# Designing a minibinder against a *Slackia piriformis* response regulator

The target is a response regulator transcription factor from *Slackia piriformis*, possibly a single domain of it: MFNAVLNERCSAIAARYGLSNRETEVLEQLARGRSLQAIADDLHVAYSTIKTHTDHIYAKTDVHSRQNLISLLEDSTE

The starting design was a 70-residue minibinder: DPNEEQSFINQKFQFIHKLLRKGNKEEGIKLLKEAKPLAIDFLKRTKGIPKDEVQFLYDQYAEAVKLINQ

The two are predicted to dock like this:
């Protein structure tokens, strides 16, 4: 239930800023509060790969930190 | 598992932020007082935490303080 709302917000951000499918998967995990290493384990990739994805997400969404990104997702609620 | 423990702490902060954004300052502050020592204890007990994750814990606490003062 809460995950469906969060996924909808992530999908809206992904569409608005042109995130790839992989970047969208990472965004969904970040929004759930998963650590970067936990995301890397879940997706079966290196930590550095997840870090690169998060840096790309930050650049595309014009935020400067993970907290800014999460705040962007939360602030999109009306 | 320290990655799961950190994820749990992150989720506690996210819930606190949600309460504070809805104007529920009393409960948000109460929970923040409980979450802060959990985060500090995690940092003290866990070796090899990436700097990005340490910074994120700090940023989450700072966001809560910001929301309280709005």
């Amino acid at each position: 239930m809460f995950n469906a709302v969060l996924n909808e917000r992530c999908s809206a951000i992904a569409a608005r800023y042109g995130l790839s499918n992989r970047e969208t998967e990472v965004l969904e995990q970040l929004a759930r509060g998963r650590s970067l290493q936990a995301i890397a384990d879940d997706l079966h990739v290196a930590y550095s790969t997840i870090k690169t994805h998060t840096d790309h997400i930050y650049a595309k969404t014009d935020v400067h930190s993970r907290q800014n990104l999460i705040s962007l997702l939360e602030d999109s609620t009306e | 598992d320290p990655n799961e423990e950190q994820s749990f702490i992150n989720q506690k902060f996210q819930f606190i932020h949600k309460l504070l954004r809805k104007g529920n300052k009393e409960e948000g502050i109460k929970l923040l007082k409980e979450a802060k020592p959990l985060a500090i204890d995690f940092l003290k007990r866990t070796k090899g935490i990436p700097k990005d994750e340490v910074q994120f814990l700090y940023d989450q606490y700072a966001e809560a303080v910001k929301l309280i003062n709005q």

The site spanned the target's Gly33–Ser35 loop and nearby helical residues, including Leu36, Tyr47, Lys51, Arg66, Gln67 and Ile70. The binder's first helix ran along the loop, while its third faced the target's Leu36, Lys51 and Arg66–Ile70 stretch. All structures and binding effects here were computed, not measured.

Each step made one swap in the best design so far, and only improvements were carried forward.

## 1. E53W

Replacing the binder's Glu53 with tryptophan had a strongly negative predicted effect. Glutamate had formed a salt bridge with target Arg66 and a hydrogen bond to the backbone of target Leu36. The variant could not be placed reliably, suggesting that a bulky, neutral ring could not fill this polar role.

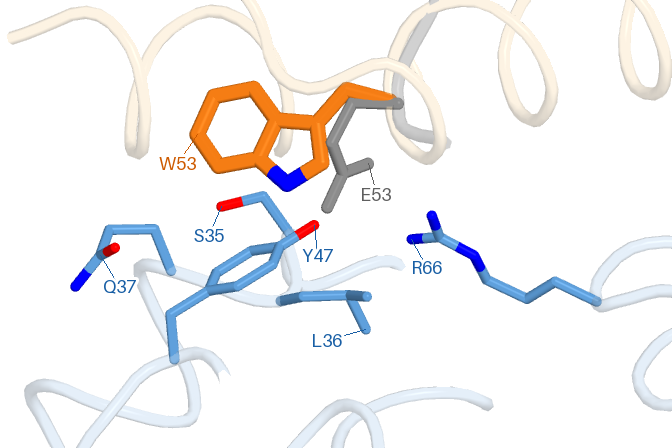
E53W overlaid on the earlier pose, with the old side chain gray, the new one orange and target residues, including Ser35, Leu36 and Arg66, blue. Dashes in these pictures mark polar contacts in a single prediction; the text counts only contacts that most of the models share.

## 2. F56L

Leucine in place of binder Phe56 was predicted to diminish binding greatly. The ring, on helix 3, had rested against target Arg66, Gln67 and Ile70. Leucine is hydrophobic too, but smaller and not flat, and it gave no dependable model of the complex.

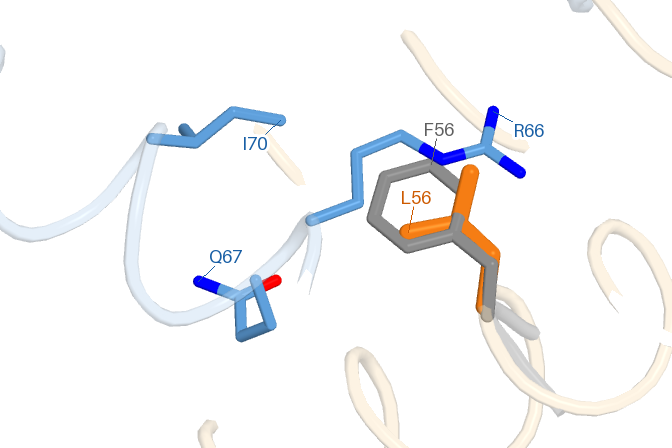
F56L overlaid on the earlier pose, beside target Arg66, Gln67 and Ile70.

## 3. Q11V

With valine replacing binder Gln11, the modelled interaction was essentially unchanged, and the swap was not kept. A hydrogen bond from helix 1 to the backbone of target Arg32 gave way to glancing contact with Arg32 and Gly33. That bond apparently contributed little.

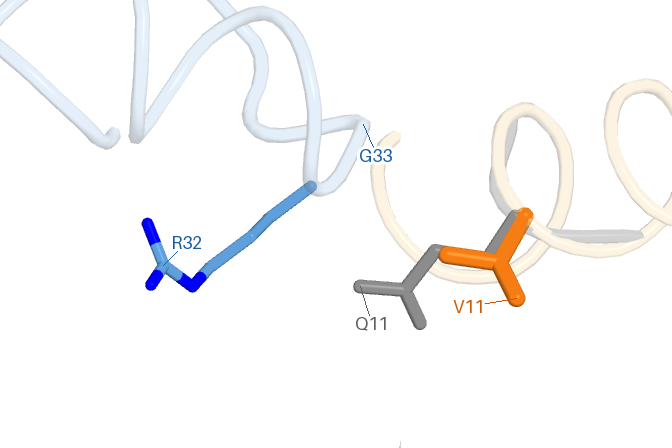
Q11V beside target Arg32 and Gly33.

## 4. Q6S

The modelled interaction got weaker when Gln6, on the binder's first helix, became serine. Glutamine had leaned on target Ser35, which the shorter side chain hardly reached. Binder Arg21 also lost its hydrogen bond to target Ser71, so the cost may not have been purely local.

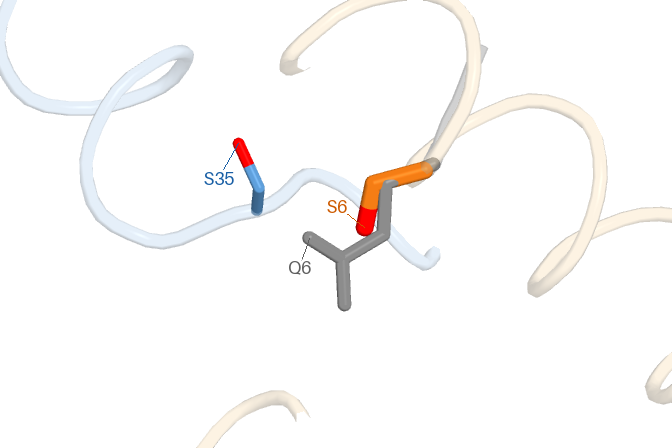
Q6S beside target Ser35.

## 5. Q60N

Shortening binder Gln60 to asparagine was predicted to diminish binding sharply. This helix 3 residue had only grazed target Gln67, yet the variant had no reliable bound arrangement. So faint a contact does not explain the loss.

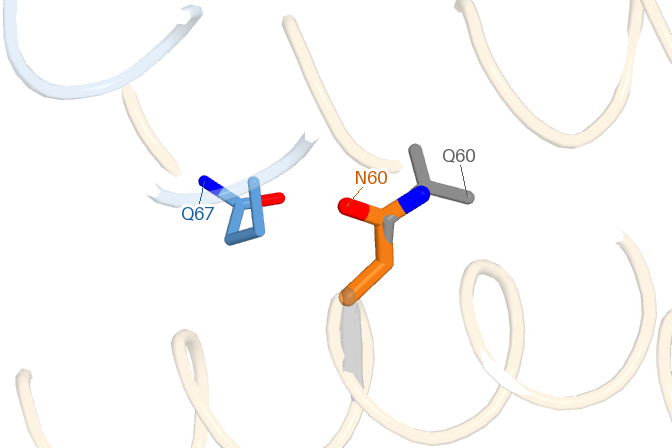
Q60N overlaid on the earlier pose, near target Gln67.

## 6. Q14F

Phenylalanine in place of binder Gln14 was predicted to boost binding, and the swap was carried forward. Glutamine had hydrogen-bonded to the backbone of target Ala31, whereas the ring reached from helix 1 to lie against target Gly33 and Ile70. Covering nonpolar surface probably outweighed the lost bond, although hydrogen bonds from binder Asn3 and Ser7 also changed.

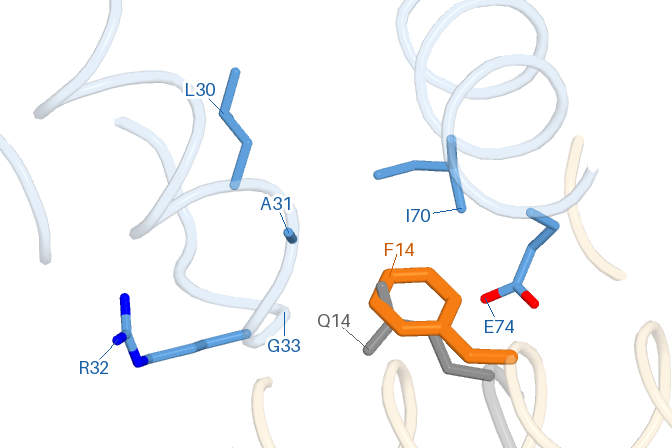
Q14F among target residues including Ala31, Gly33 and Ile70.

## 7. D52Q

Changing binder Asp52 to glutamine made the modelled interaction much weaker. Both side chains hydrogen-bonded from helix 3 to target Tyr47, but only aspartate formed a salt bridge with target Lys51. The negative charge therefore seemed important.

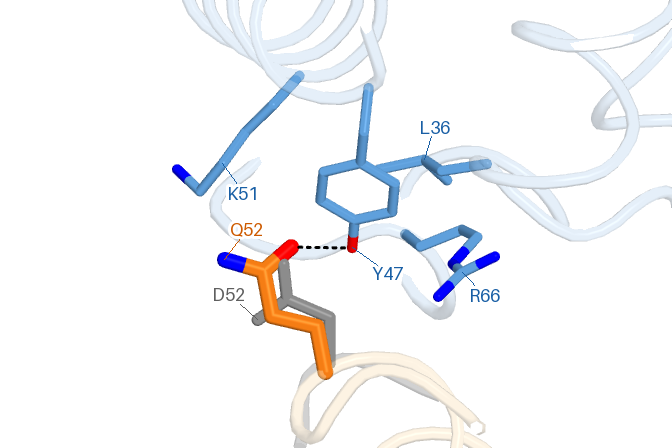
D52Q with target Leu36, Tyr47, Lys51 and Arg66.

## 8. E53M

The predicted effect of methionine at binder position 53 was strongly negative. Glutamate had engaged the target's Arg66 and Leu36 backbone, and without it no trustworthy complex emerged. Since methionine is similar in length, lost charge and hydrogen bonding fit both this result and step 1 better than bulk alone.

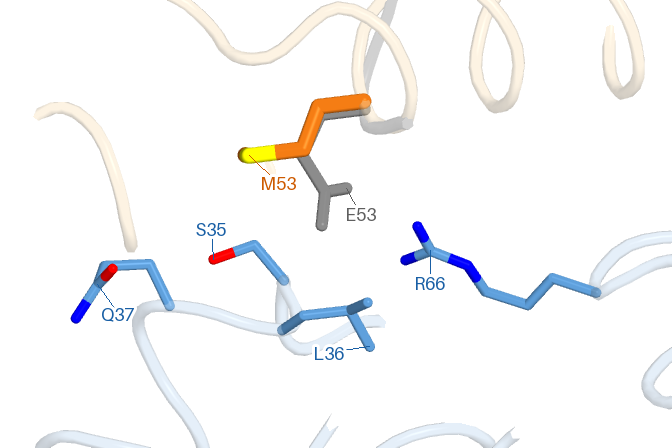
E53M overlaid on the earlier pose, near target Ser35, Leu36, Gln37 and Arg66.

## 9. Q60R

Arginine at binder position 60 left the modelled interaction far weaker. Where glutamine had made little contact, arginine hydrogen-bonded to target Gln67 and paired with target Glu74. However, binder Ser7 and Phe14 lost contacts with the target's loop, so the local gains may have come at the expense of helix 1.

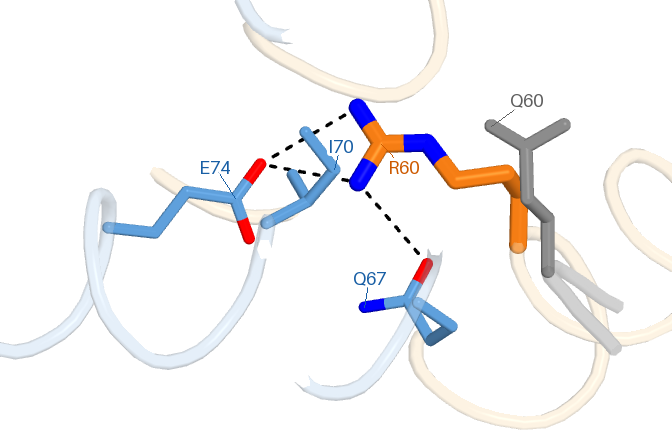
Q60R with target Gln67, Ile70 and Glu74.

## 10. E53D

Shortening binder Glu53 to aspartate had a positive predicted effect, and the swap joined Q14F in the best design so far. Aspartate kept the salt bridge to target Arg66 and the hydrogen bond to the Leu36 backbone, while adding one to the backbone of target Gln37. The shorter acid probably seated its carboxylate better against these backbone groups.

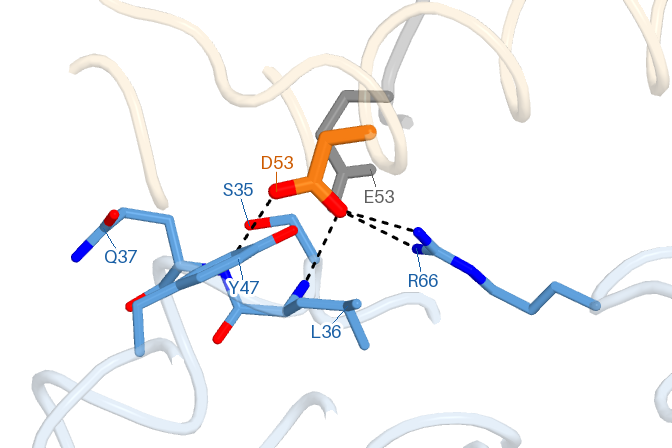
E53D among target residues including Leu36, Gln37 and Arg66.

## 11. F56R

Swapping binder Phe56 for arginine was predicted to diminish binding severely. Phenylalanine had covered target Arg66, Gln67 and Ile70, whereas the variant's placement was uncertain. A positive charge was plausibly a poor neighbor for both the target's arginine and its nonpolar isoleucine.

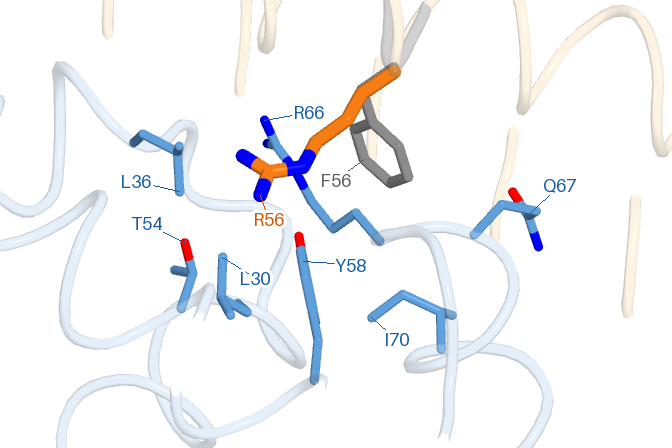
F56R overlaid on the earlier pose, among target residues including Arg66, Gln67 and Ile70.

## 12. S7D

The modelled interaction became much weaker with aspartate replacing binder Ser7. A hydrogen bond to target Arg34 became a salt bridge, and aspartate also bonded to the target's Ser35 backbone. Binder Glu4, however, lost its own bridge to Arg34. The neighboring acids on helix 1 may have competed for the same arginine.

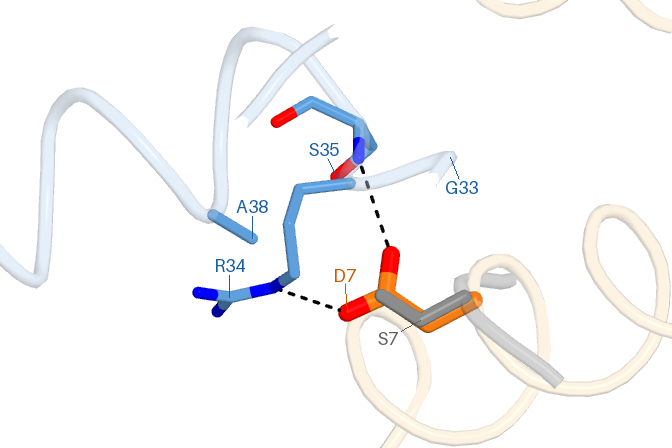
S7D with target Gly33, Arg34, Ser35 and Ala38.

## 13. H17Y

Tyrosine in place of His17, on the binder's first helix, had a large negative predicted effect. It made fuller contact with target Gln67 than histidine had, but binder Asp52 and Asp53 lost polar contacts with target Tyr47 and Arg66. The larger ring may have unsettled helix 3.

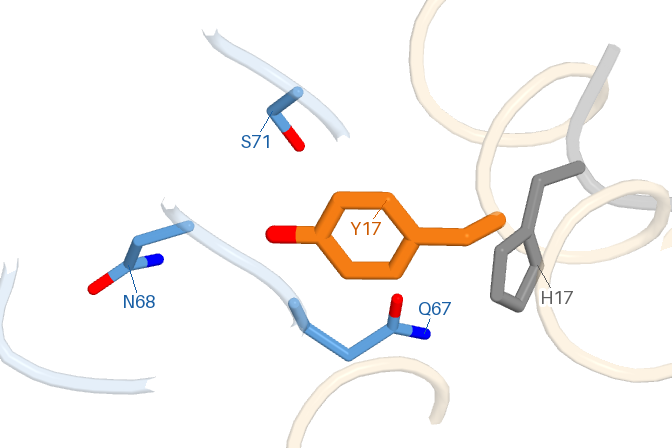
H17Y near target Gln67, Asn68 and Ser71.

## 14. D52A

Trimming binder Asp52 to alanine was predicted to diminish binding greatly. The hydrogen bond to target Tyr47 and salt bridge to target Lys51 disappeared, leaving only faint contact, and binder Asp53 lost its bridge to target Arg66. As with glutamine, losing the acid was the likely cause.

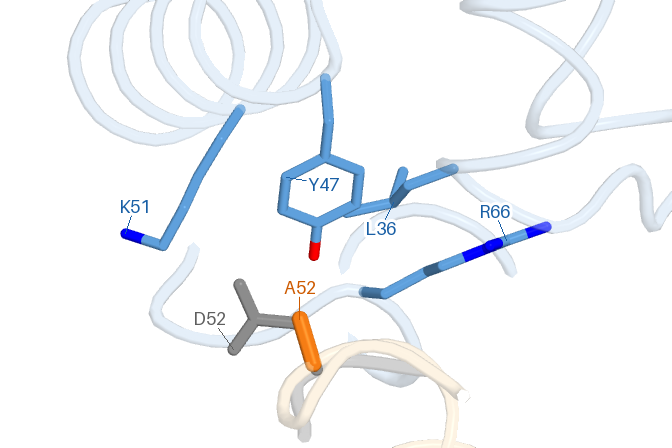
D52A with target Leu36, Tyr47, Lys51 and Arg66.

## 15. F56M

With methionine at binder position 56, the modelled interaction got far weaker. The flexible chain still met target Arg66 but gave up the ring's packing against Gln67 and Ile70. Together with the leucine result, this suggested that hydrophobicity was insufficient without a broad aromatic face.

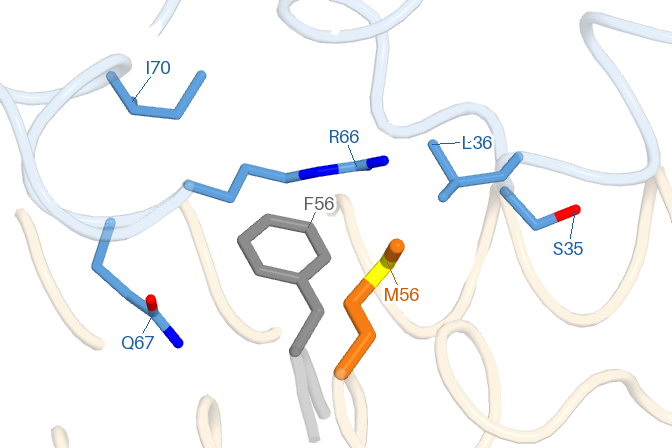
F56M among target residues including Arg66, Gln67 and Ile70.

## 16. E4M

Exchanging binder Glu4 for methionine gave a strongly negative predicted effect. Glutamate had formed a salt bridge with target Arg34, whereas methionine found no lasting partner. Binder Ser7 also lost its hydrogen bond to that arginine, which Glu4 may have helped position.

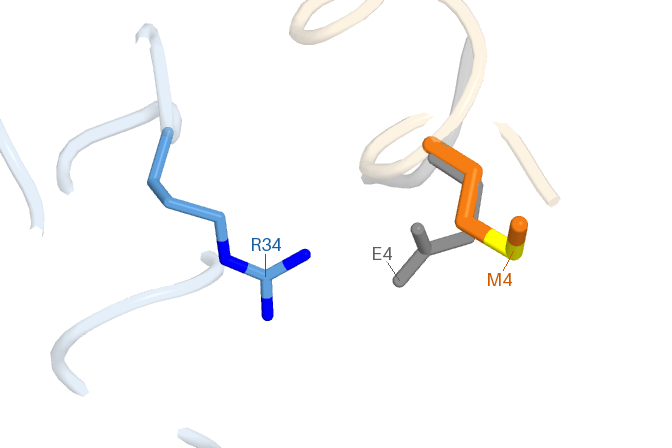
E4M near target Arg34.

## 17. E63D

Aspartate in place of binder Glu63 was predicted to diminish binding sharply. Glutamate had rested against target Gln67, which the shorter acid scarcely reached. Farther along helix 3, binder Asp52 lost contacts with target Leu36, Tyr47 and Arg66. With charge unchanged, reach seemed to matter here.

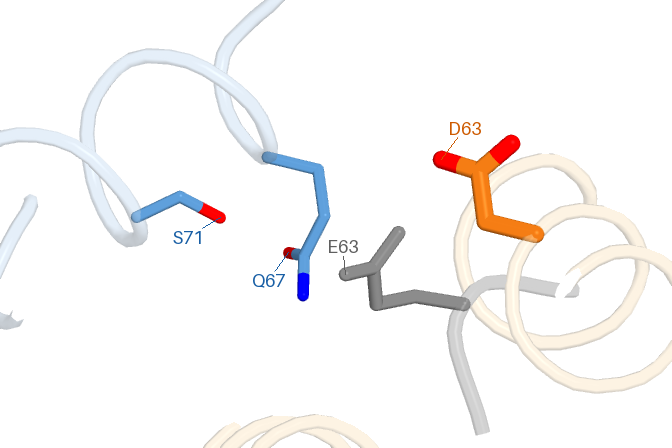
E63D near target Gln67 and Ser71.

## 18. Q60H

Histidine at binder position 60 made the modelled interaction much weaker. It sat more closely against target Gln67 than glutamine had, but the hydrogen bonds from binder Arg21 to target Ser71 and from binder Asp52 to target Tyr47 vanished. As with arginine, closer local contact accompanied losses elsewhere.

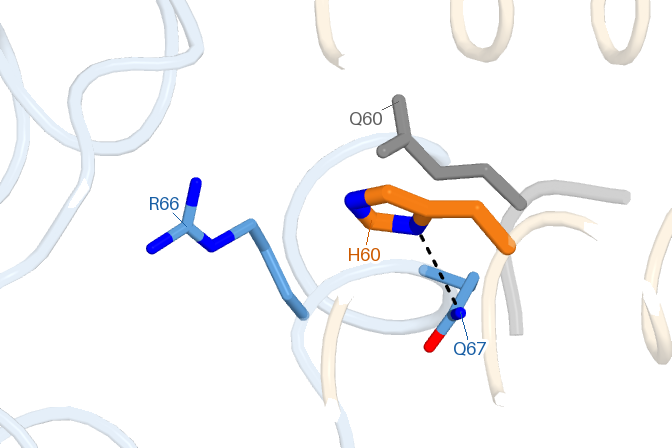
Q60H beside target Arg66 and Gln67.

## 19. F14Y

The predicted effect of turning binder Phe14 into tyrosine was negative. The ring stayed against target Gly33 and Ile70, and the residue added contact with target Ala31 and hydrogen bonds to Arg66 and the Leu30 backbone. These gains do not explain the decline, though stripping water from the hydroxyl may have cost more than they returned.

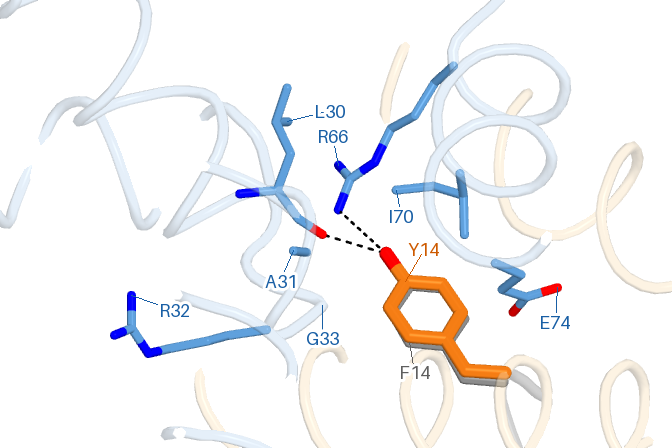
F14Y among target residues including Leu30, Gly33, Arg66 and Ile70.

## What this target wants from a binder

The best design overall carried Q14F+E53D, and its modelled interaction was far stronger than the starting design's: DPNEEQSFINQKFFFIHKLLRKGNKEEGIKLLKEAKPLAIDFLKRTKGIPKDDVQFLYDQYAEAVKLINQ

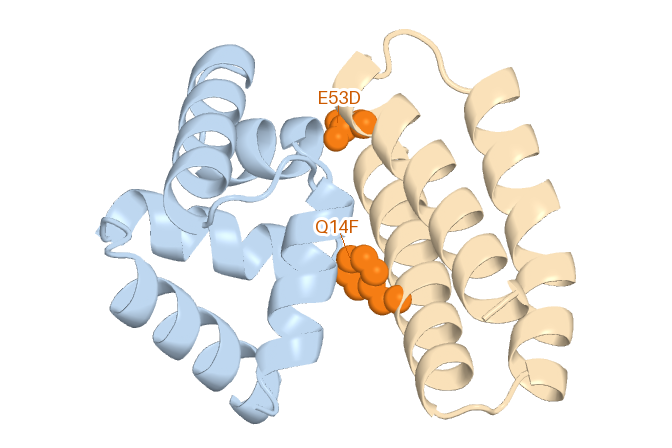
The final complex, with the target pale blue, the binder pale orange and the side chains changed by Q14F+E53D as orange spheres.

On binder helix 3, the predictions favor acids at positions 52 and 53, facing target Lys51 and Arg66. Aspartate is preferred at 53, where it also bonds to the target's backbone. Position 56 favors phenylalanine over leucine, methionine or arginine, and position 63 favors glutamate's longer reach. Gln60 is best left alone, although its slight contact does not reveal why.

On binder helix 1, the predictions favor phenylalanine at 14 against target Gly33 and Ile70, an acid at 4 with a neutral serine at 7 for target Arg34, and glutamine over serine at 6. Position 11 tolerates valine.

The models argue against removing the interface acids, adding a competing acid at 7, or putting tyrosine at 14 or 17. They also caution against judging a swap by its new contacts alone, since local gains often came with losses elsewhere and weaker predicted binding.